Interviewer: A phenylalanine sits on a loop of our target, a phospholipase A2 from Iguania, with a helical minibinder placed against it.

The target is: MTNKIALFEYTSYGCHCGLGGRGQPRDATDRCCFTHDCCYGKLKDCKTTTDKYKYTIKDGVITCGEGTSCEKQICECDKAAALCFKDNLKTYDEKYRFYLDTQCNEKPPSC

The starting binder is: NFIEFMLADMRKKLSPADYAQYRRILMSARRMMREVRAEGGADAEENLRMLEDYAHDAYAAFKRYVLAHQ

Structure prediction before any mutation:
């Protein structure tokens, strides 16, 4: 329940969090999303946005469960992003929430 | 209802591209509200409140953007 709300804080953050990705990341949190986009990009034969995977959370530790190779790899991408968000929460900036794609005009970095 | 008010205000003040982005955000929130109402359950009221807060947060971000770019 409350975890859904925490994810809402990242659904439209900066230039890379949420749908699509353009320009340079705005900050460390946005770089988490850029790296996550790159992580998904390595999984060319996977349905990264729709394939469901199993996981457990115990004492703040995420463990990816059983599944197909795609599901396990997708889970690891998402786990890395979650840890990255946690590690950078101190610099999360509300001015980048609901950030407009039209402000993201730089050449994006390479993965 | 309140989402239609927000969209009308955004449409007047934003470029078509920027409006399209906020429209996607607010319409997604409205769709999720419908799904929460249809599913029901013990957490439905809290989930609806959180989605309403999300829509209001998006509208607040829009207002800050317009103010900063006057």
């Amino acid at each position: 329940m409350t975890n859904k709300i925490a994810l809402f804080e990242y659904t439209s953050y900066g230039c890379h969090c949420g749908l699509g990705g353009r320009g340079q990341p705005r900050d460390a949190t946005d770089r988490c999303c850029f790296t996550h986009d790159c992580c998904y990009g390595k999984l060319k034969d996977c349905k990264t946005t729709t394939d469901k995977y199993k996981y457990t959370i115990k004492d703040g530790v995420i463990t990816c469960g059983e599944g197909t190779s795609c599901e396990k790899q997708i889970c690891e991408c998402d786990k890395a992003a979650a840890l990255c968000f946690k590690d950078n929460l101190k610099t999360y900036d509300e001015k980048y929430r609901f950030y407009l794609d039209t402000q993201c005009n730089e050449k994006p970095p390479s993965c | 209802n309140f989402i239609e008010f927000m969209l009308a205000d955004m449409r007047k003040k934003l470029s078509p591209a920027d409006y399209a982005q906020y429209r996607r955000i607010l319409m997604s929130a409205r769709r999720m509200m419908r799904e929460v109402r249809a599913e029901g359950g013990a957490d439905a009221e809290e989930n609806l409140r959180m989605l309403e807060d999300y829509a209001h947060d998006a509208y607040a971000a829009f207002k800050r953007y317009v103010l900063a770019h006057q």

How should we take the answers?

Designer: The structures and binding effects all come from prediction, so they are presumably sensible estimates, but none is a measurement.

Interviewer: Binder Tyr54, in helix 3, lies against target Phe8 and Phe98 and hydrogen-bonds to Thr11. Does Y54F compromise binding?

Designer: Yes, it's predicted to. The ring keeps both aromatic neighbours, but the Thr11 bond goes, as does binder Tyr22's bond to the target backbone. Those losses may explain it.

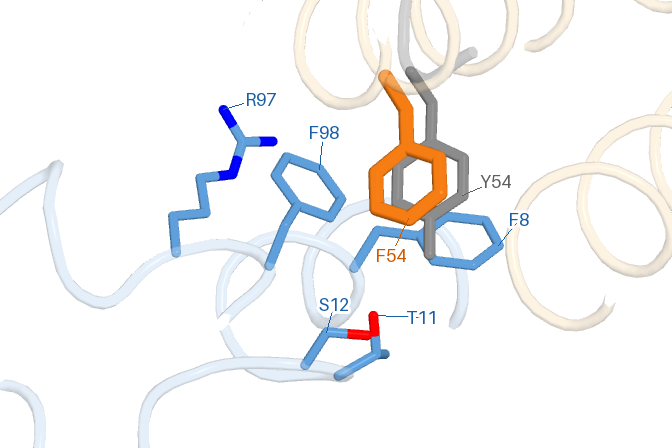
Y54F near target Phe8, Thr11 and Phe98, with the old side chain gray, the new one orange and the target's residues blue. Only one of the repeated predictions is pictured each time, with dashes for its possible hydrogen bonds; only those that persist from model to model count as bonds in the text.

Interviewer: Binder Ser15, in a loop, has no lasting target contact. Would S15L strengthen the grip?

Designer: No, predicted binding stays roughly where it was. Leucine finds no partner either, so we keep the start as our template, the best design so far.

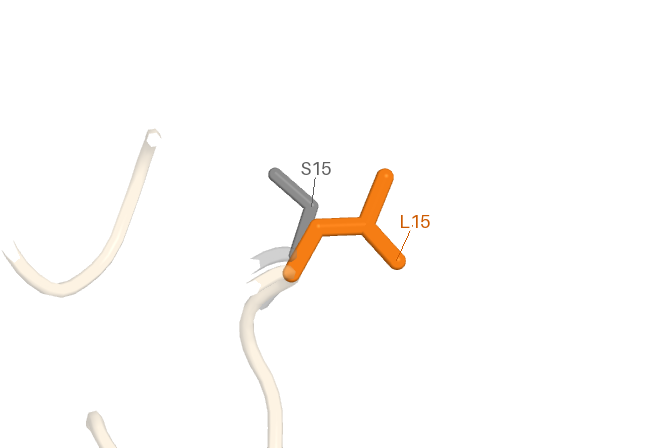
S15L, with no target residue close enough to draw.

Interviewer: Binder Tyr22, in helix 2, touches target Phe98 and Leu100 and bonds to Phe98's backbone. How do you rate Y22F?

Designer: It helps in the prediction, and joins the template. Phe22 has no steady contact, but binder Gln21 gains a hydrogen bond and Arg24 a salt bridge to target Asp101, while Ile25 reaches target Ser12. Removing the hydroxyl perhaps lets the helix settle better.

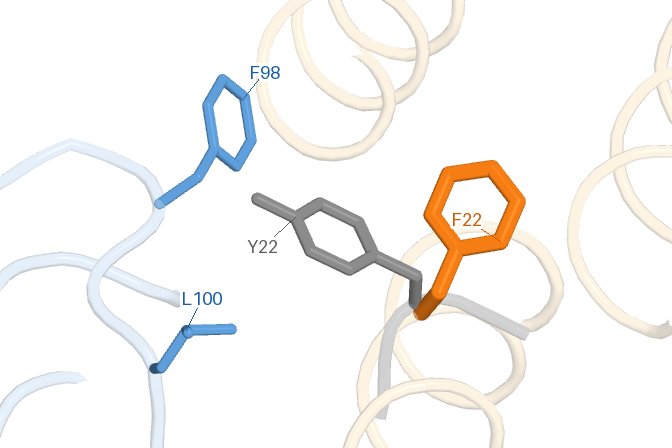
Y22F beside target Phe98 and Leu100.

Interviewer: In the same helix, Ala29 touches target Phe8, and Met32 touches Ile5 and Phe8. With A29V+M32F, would binding suffer?

Designer: No, it's expected to improve, and both carry forward. Val29 stays on Phe8 and Phe32 adds target Lys4, though binder Ile25 leaves Phe98. Fuller nonpolar coverage of this target helix probably helps, but I can't divide the credit.

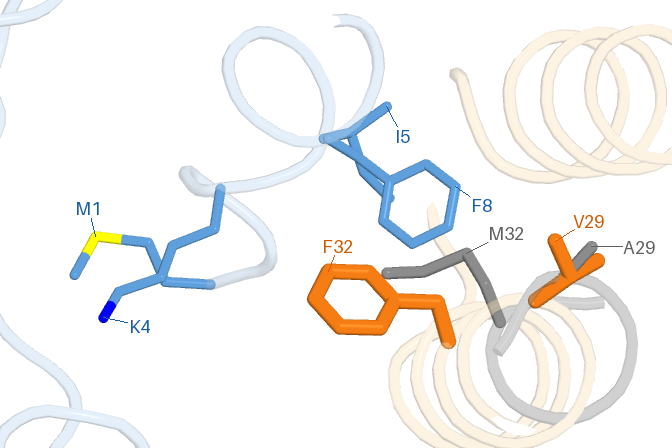
A29V+M32F beside target Lys4, Ile5 and Phe8.

Interviewer: Binder Tyr65, in helix 3, now bonds to target Phe98's backbone and rests on Leu100. Does Y65L give better affinity?

Designer: No, poorer predicted affinity. Leucine still meets Leu100, but has no hydroxyl for the backbone bond, which likely helps hold the target loop.

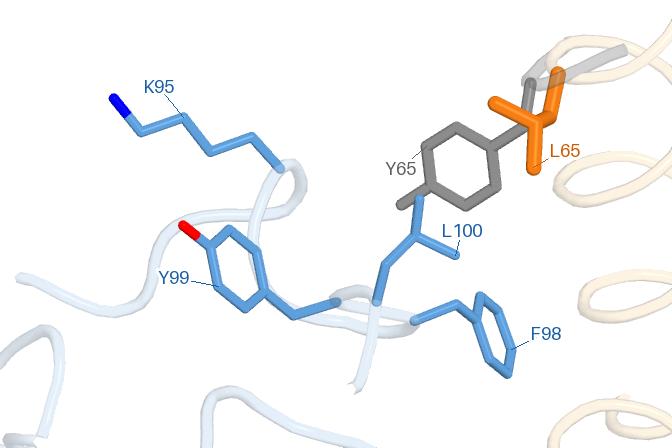
Y65L near target Phe98 and Leu100.

Interviewer: Binder Phe32 covers target Lys4, Ile5 and Phe8, and Asn47, in helix 3, touches Ile5. Any benefit from F32D+N47H?

Designer: None, the pair is a predicted liability. The binder shifts and His47 has no stable partner. Asp32 bonds to target Tyr10 but sits near the similarly charged Glu9. Repulsion and lost packing could both contribute.

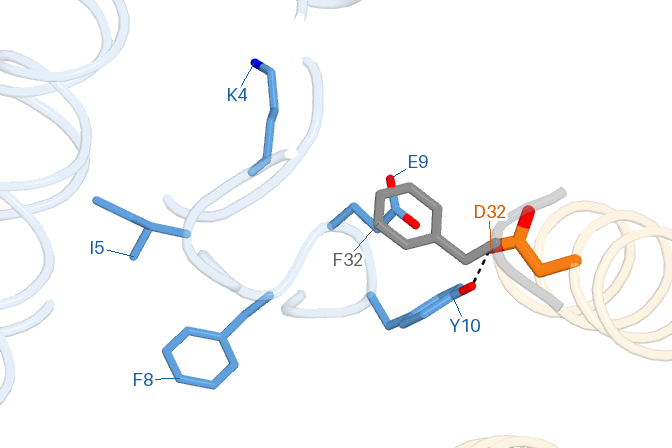
F32D near target Phe8, Glu9 and Tyr10.

Interviewer: Binder Phe62 and Tyr65 both touch target Leu100, with Tyr65 also making that backbone bond. Does F62T+Y65F compromise binding?

Designer: Yes, severely, by prediction. No reliable placement emerges, so there are no contacts to interpret. Losing a ring and a hydroxyl together may undermine this end of helix 3.

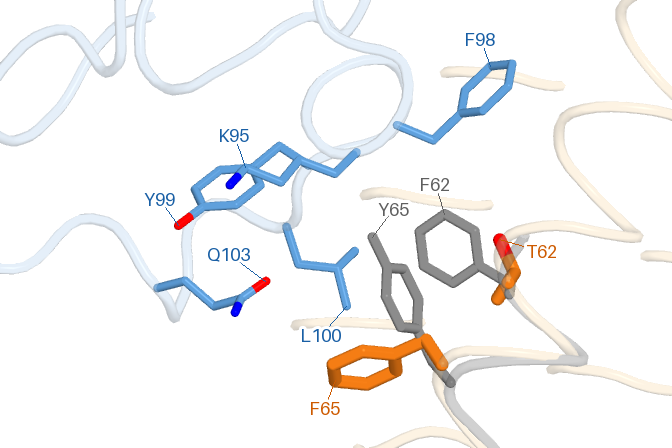
F62T+Y65F near target Phe98, Tyr99 and Leu100.

Interviewer: In the current template, Tyr54 touches target Phe8, Glu9 and Phe98 and bonds to Thr11 and Ser12. Would Y54F strengthen the grip here?

Designer: Yes, predicted binding strengthens, and this becomes the template. Phe54 keeps those packing partners and nestles against Thr11, while binder Met50 reaches Glu9. The same substitution hurt earlier, so the helix 2 changes may have created a fit where packing outweighs the hydroxyl's bonds.

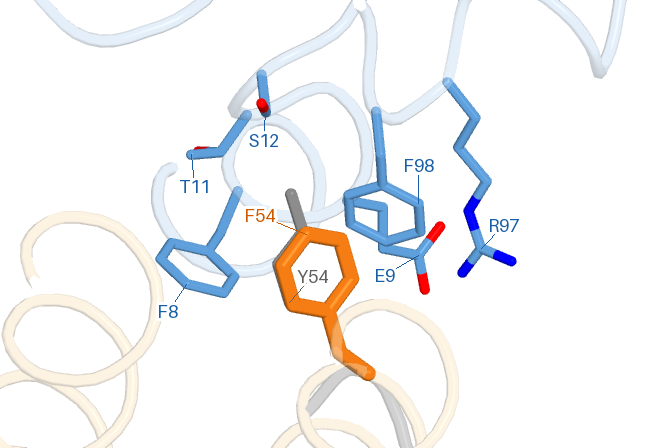
Y54F among target Phe8, Glu9, Thr11, Ser12 and Phe98.

Interviewer: Binder Leu51, in helix 3, meets target Ile5 and Phe8, and Phe62 meets Leu100. Your rating for L51F+F62Y?

Designer: It hurts the prediction badly. The binder moves, Phe51 only grazes target Leu7 and Phe8, and Tyr62 loses steady contact. Either larger side chain might crowd the fit.

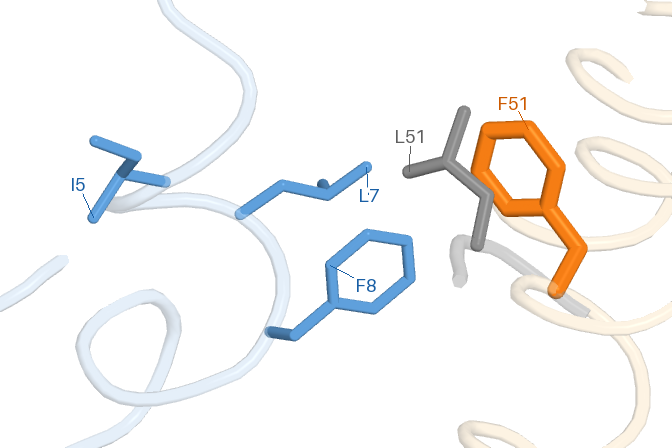
L51F near target Ile5, Leu7 and Phe8.

Interviewer: Binder Asp18, in helix 2, touches target Leu100, and Phe32 spans Lys4, Ile5 and Phe8. Would binding suffer with D18N+F32L?

Designer: Yes, it's predicted to suffer greatly. Asn18 keeps Leu100, but Leu32 reaches only Phe8, and binder Tyr65's backbone bond disappears. Reduced coverage is a plausible cause, though the lost charge could matter too.

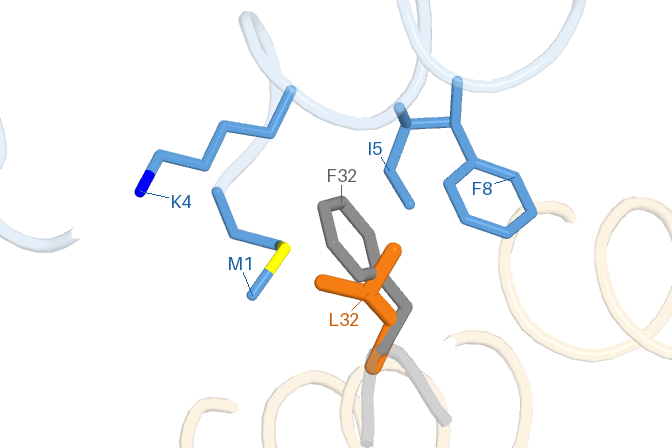
F32L beside target Lys4, Ile5 and Phe8.

Interviewer: Binder Phe54 contacts target Phe8, Glu9, Thr11 and Phe98. Nearby Asp57 touches Phe98 and forms a salt bridge with Arg97. Does F54Y+D57G improve affinity?

Designer: No, computed affinity is far poorer. Tyr54 bonds to Ser12 but leaves Phe8, and Gly57 merely brushes Phe98. Glycine removes the salt bridge and tends to destabilize helices, though both substitutions may share the blame.

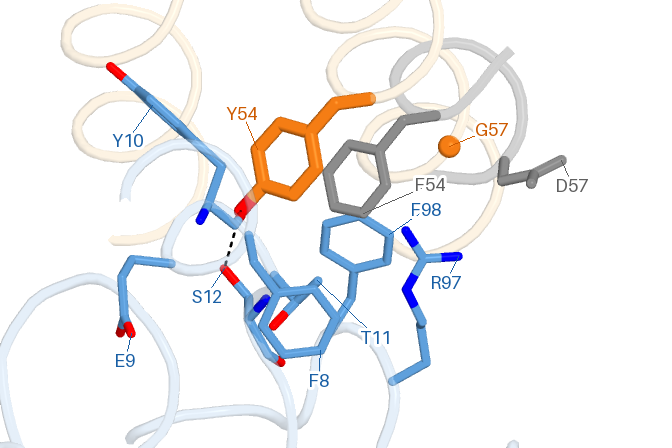
F54Y+D57G near target Phe8, Ser12, Arg97 and Phe98.

Interviewer: Binder Ala61, in helix 3, sits against target Phe98. Any benefit from A61N?

Designer: None, it's a large predicted setback. Asparagine still touches Phe98, but binder Val36 loses target Ile5 and Phe54 loses Thr11. A bigger, polar group probably fits poorly against that ring.

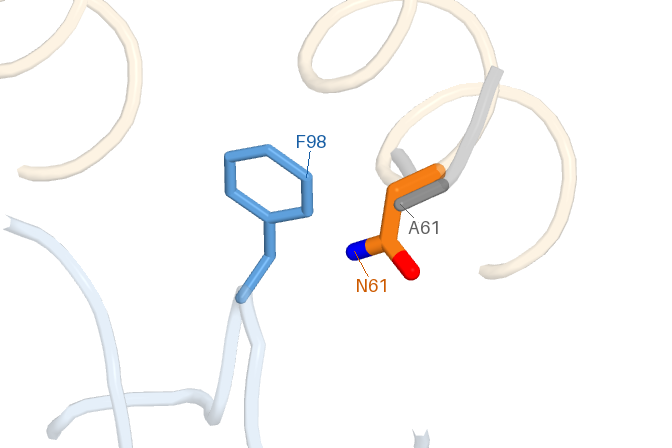
A61N beside target Phe98.

Interviewer: Back to binder Asp57, which touches target Phe98 and pairs with Arg97. Does D57M alone compromise binding?

Designer: Yes, the predicted drop is steep. Methionine touches both residues but can't form the salt bridge, and helix 2 loses contacts with target Phe8 and Ser12. Alongside the glycine design, that suggests the charge matters.

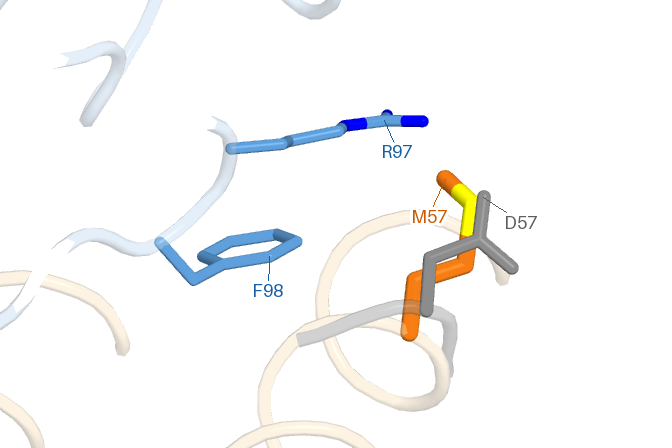
D57M beside target Arg97 and Phe98.

Interviewer: Binder Tyr19, in helix 2, has no regular target partner. Would Y19F strengthen the grip?

Designer: No, modelled binding is about level. Phenylalanine also stays out of contact, so the hydroxyl seems unimportant. The template is unchanged.

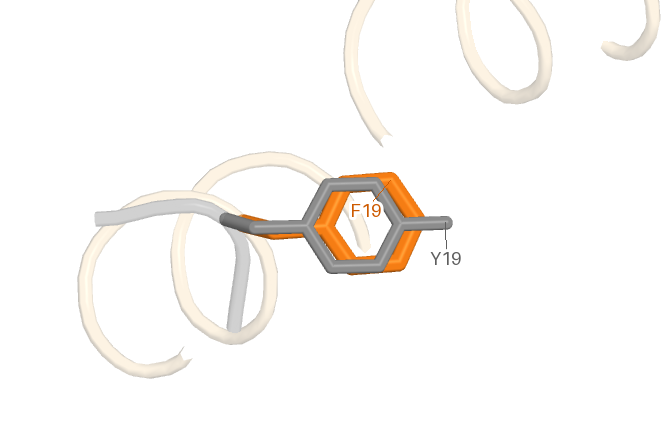
Y19F, with no target residue near enough to show.

Interviewer: Binder Asp18 touches target Leu100, and Ala58, in helix 3, touches Phe98. How does D18A+A58V rate?

Designer: It's predicted to hurt heavily. The binder has no dependable position, and this pair alone can't tell us which substitution is responsible.

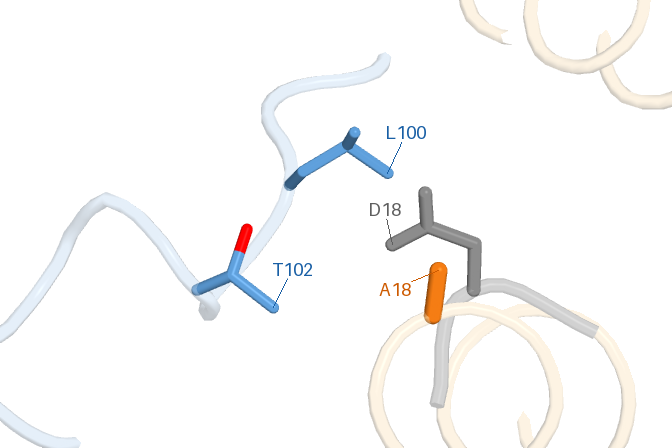
D18A near target Leu100 and Thr102.

Interviewer: Take just A58V, at that contact with target Phe98. Would binding suffer?

Designer: Yes, predicted binding falls sharply, again without a trustworthy placement. Valine is enough by itself, probably because its branched side chain takes space Phe98 needs. D18A's own effect remains unknown.

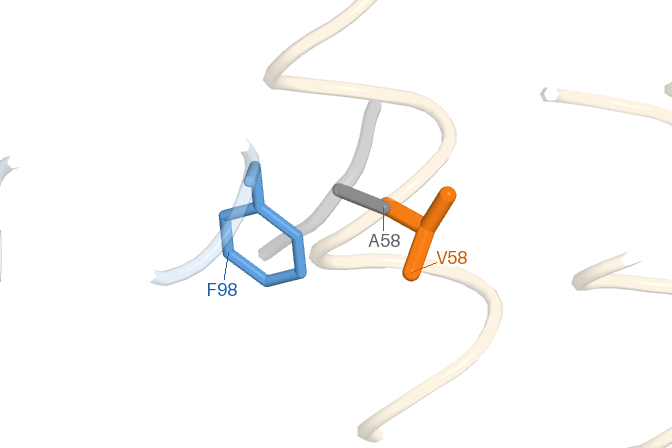
A58V beside target Phe98.

Interviewer: Binder Gln21 bonds to the backbone of target Tyr99 and Asp101, makes a further bond to Asp101, and touches Leu100. Does Q21H give better affinity?

Designer: No, much poorer predicted affinity. Histidine keeps the packing and the Tyr99 bond but loses the bonds to Asp101. Its rigid ring presumably can't match the reach of glutamine's flexible amide.

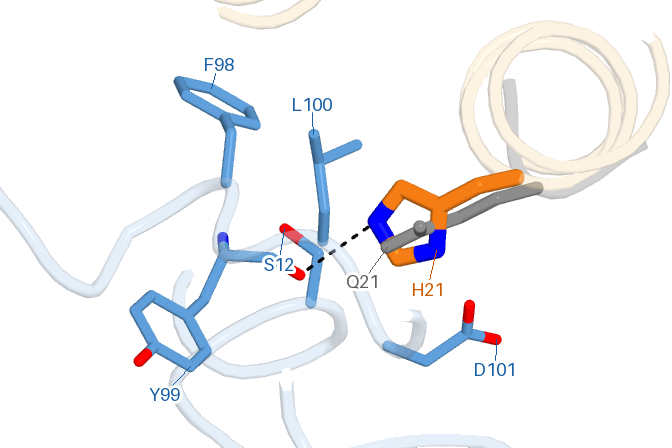
Q21H near target Tyr99, Leu100 and Asp101.

Interviewer: Which design comes out best overall?

Designer: The template carrying Y22F+A29V+M32F+Y54F. It's predicted to bind far better than the start, with a confidently modelled interface.

Its sequence is: NFIEFMLADMRKKLSPADYAQFRRILMSVRRFMREVRAEGGADAEENLRMLEDFAHDAYAAFKRYVLAHQ

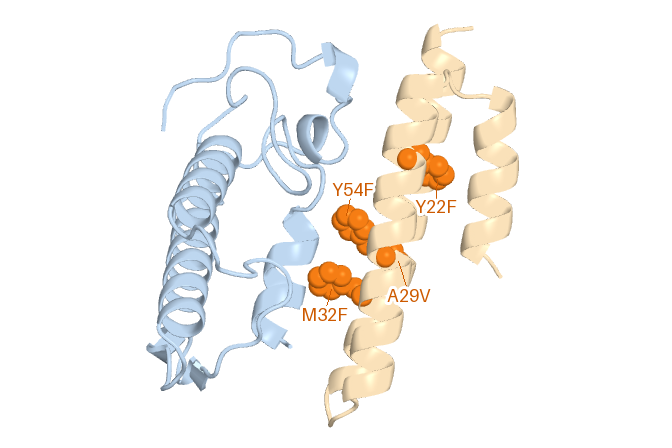
The final complex, with the target pale blue, the binder pale orange and side chains that differ from the start as orange spheres.

Interviewer: What does this target want from a binder?

Designer: The predictions favor nonpolar coverage of target Ile5 and Phe8, supplied by binder Val29, Phe32 and Leu51. They favor phenylalanine at binder position 22 and, once helix 2 carries its substitutions, at 54, between target Phe8 and Phe98. Against Phe98, they favor small alanines at 58 and 61.

Around that packing, they favor specific polar partners: binder Asp57 for target Arg97, Gln21 and Arg24 for Asp101, and Tyr65 for Phe98's backbone, with Phe62 resting on Leu100. The changes at binder positions 15 and 19 make little difference. Avoid crowding Phe98, removing those polar partners or, more tentatively, putting a smaller or acidic side chain at position 32.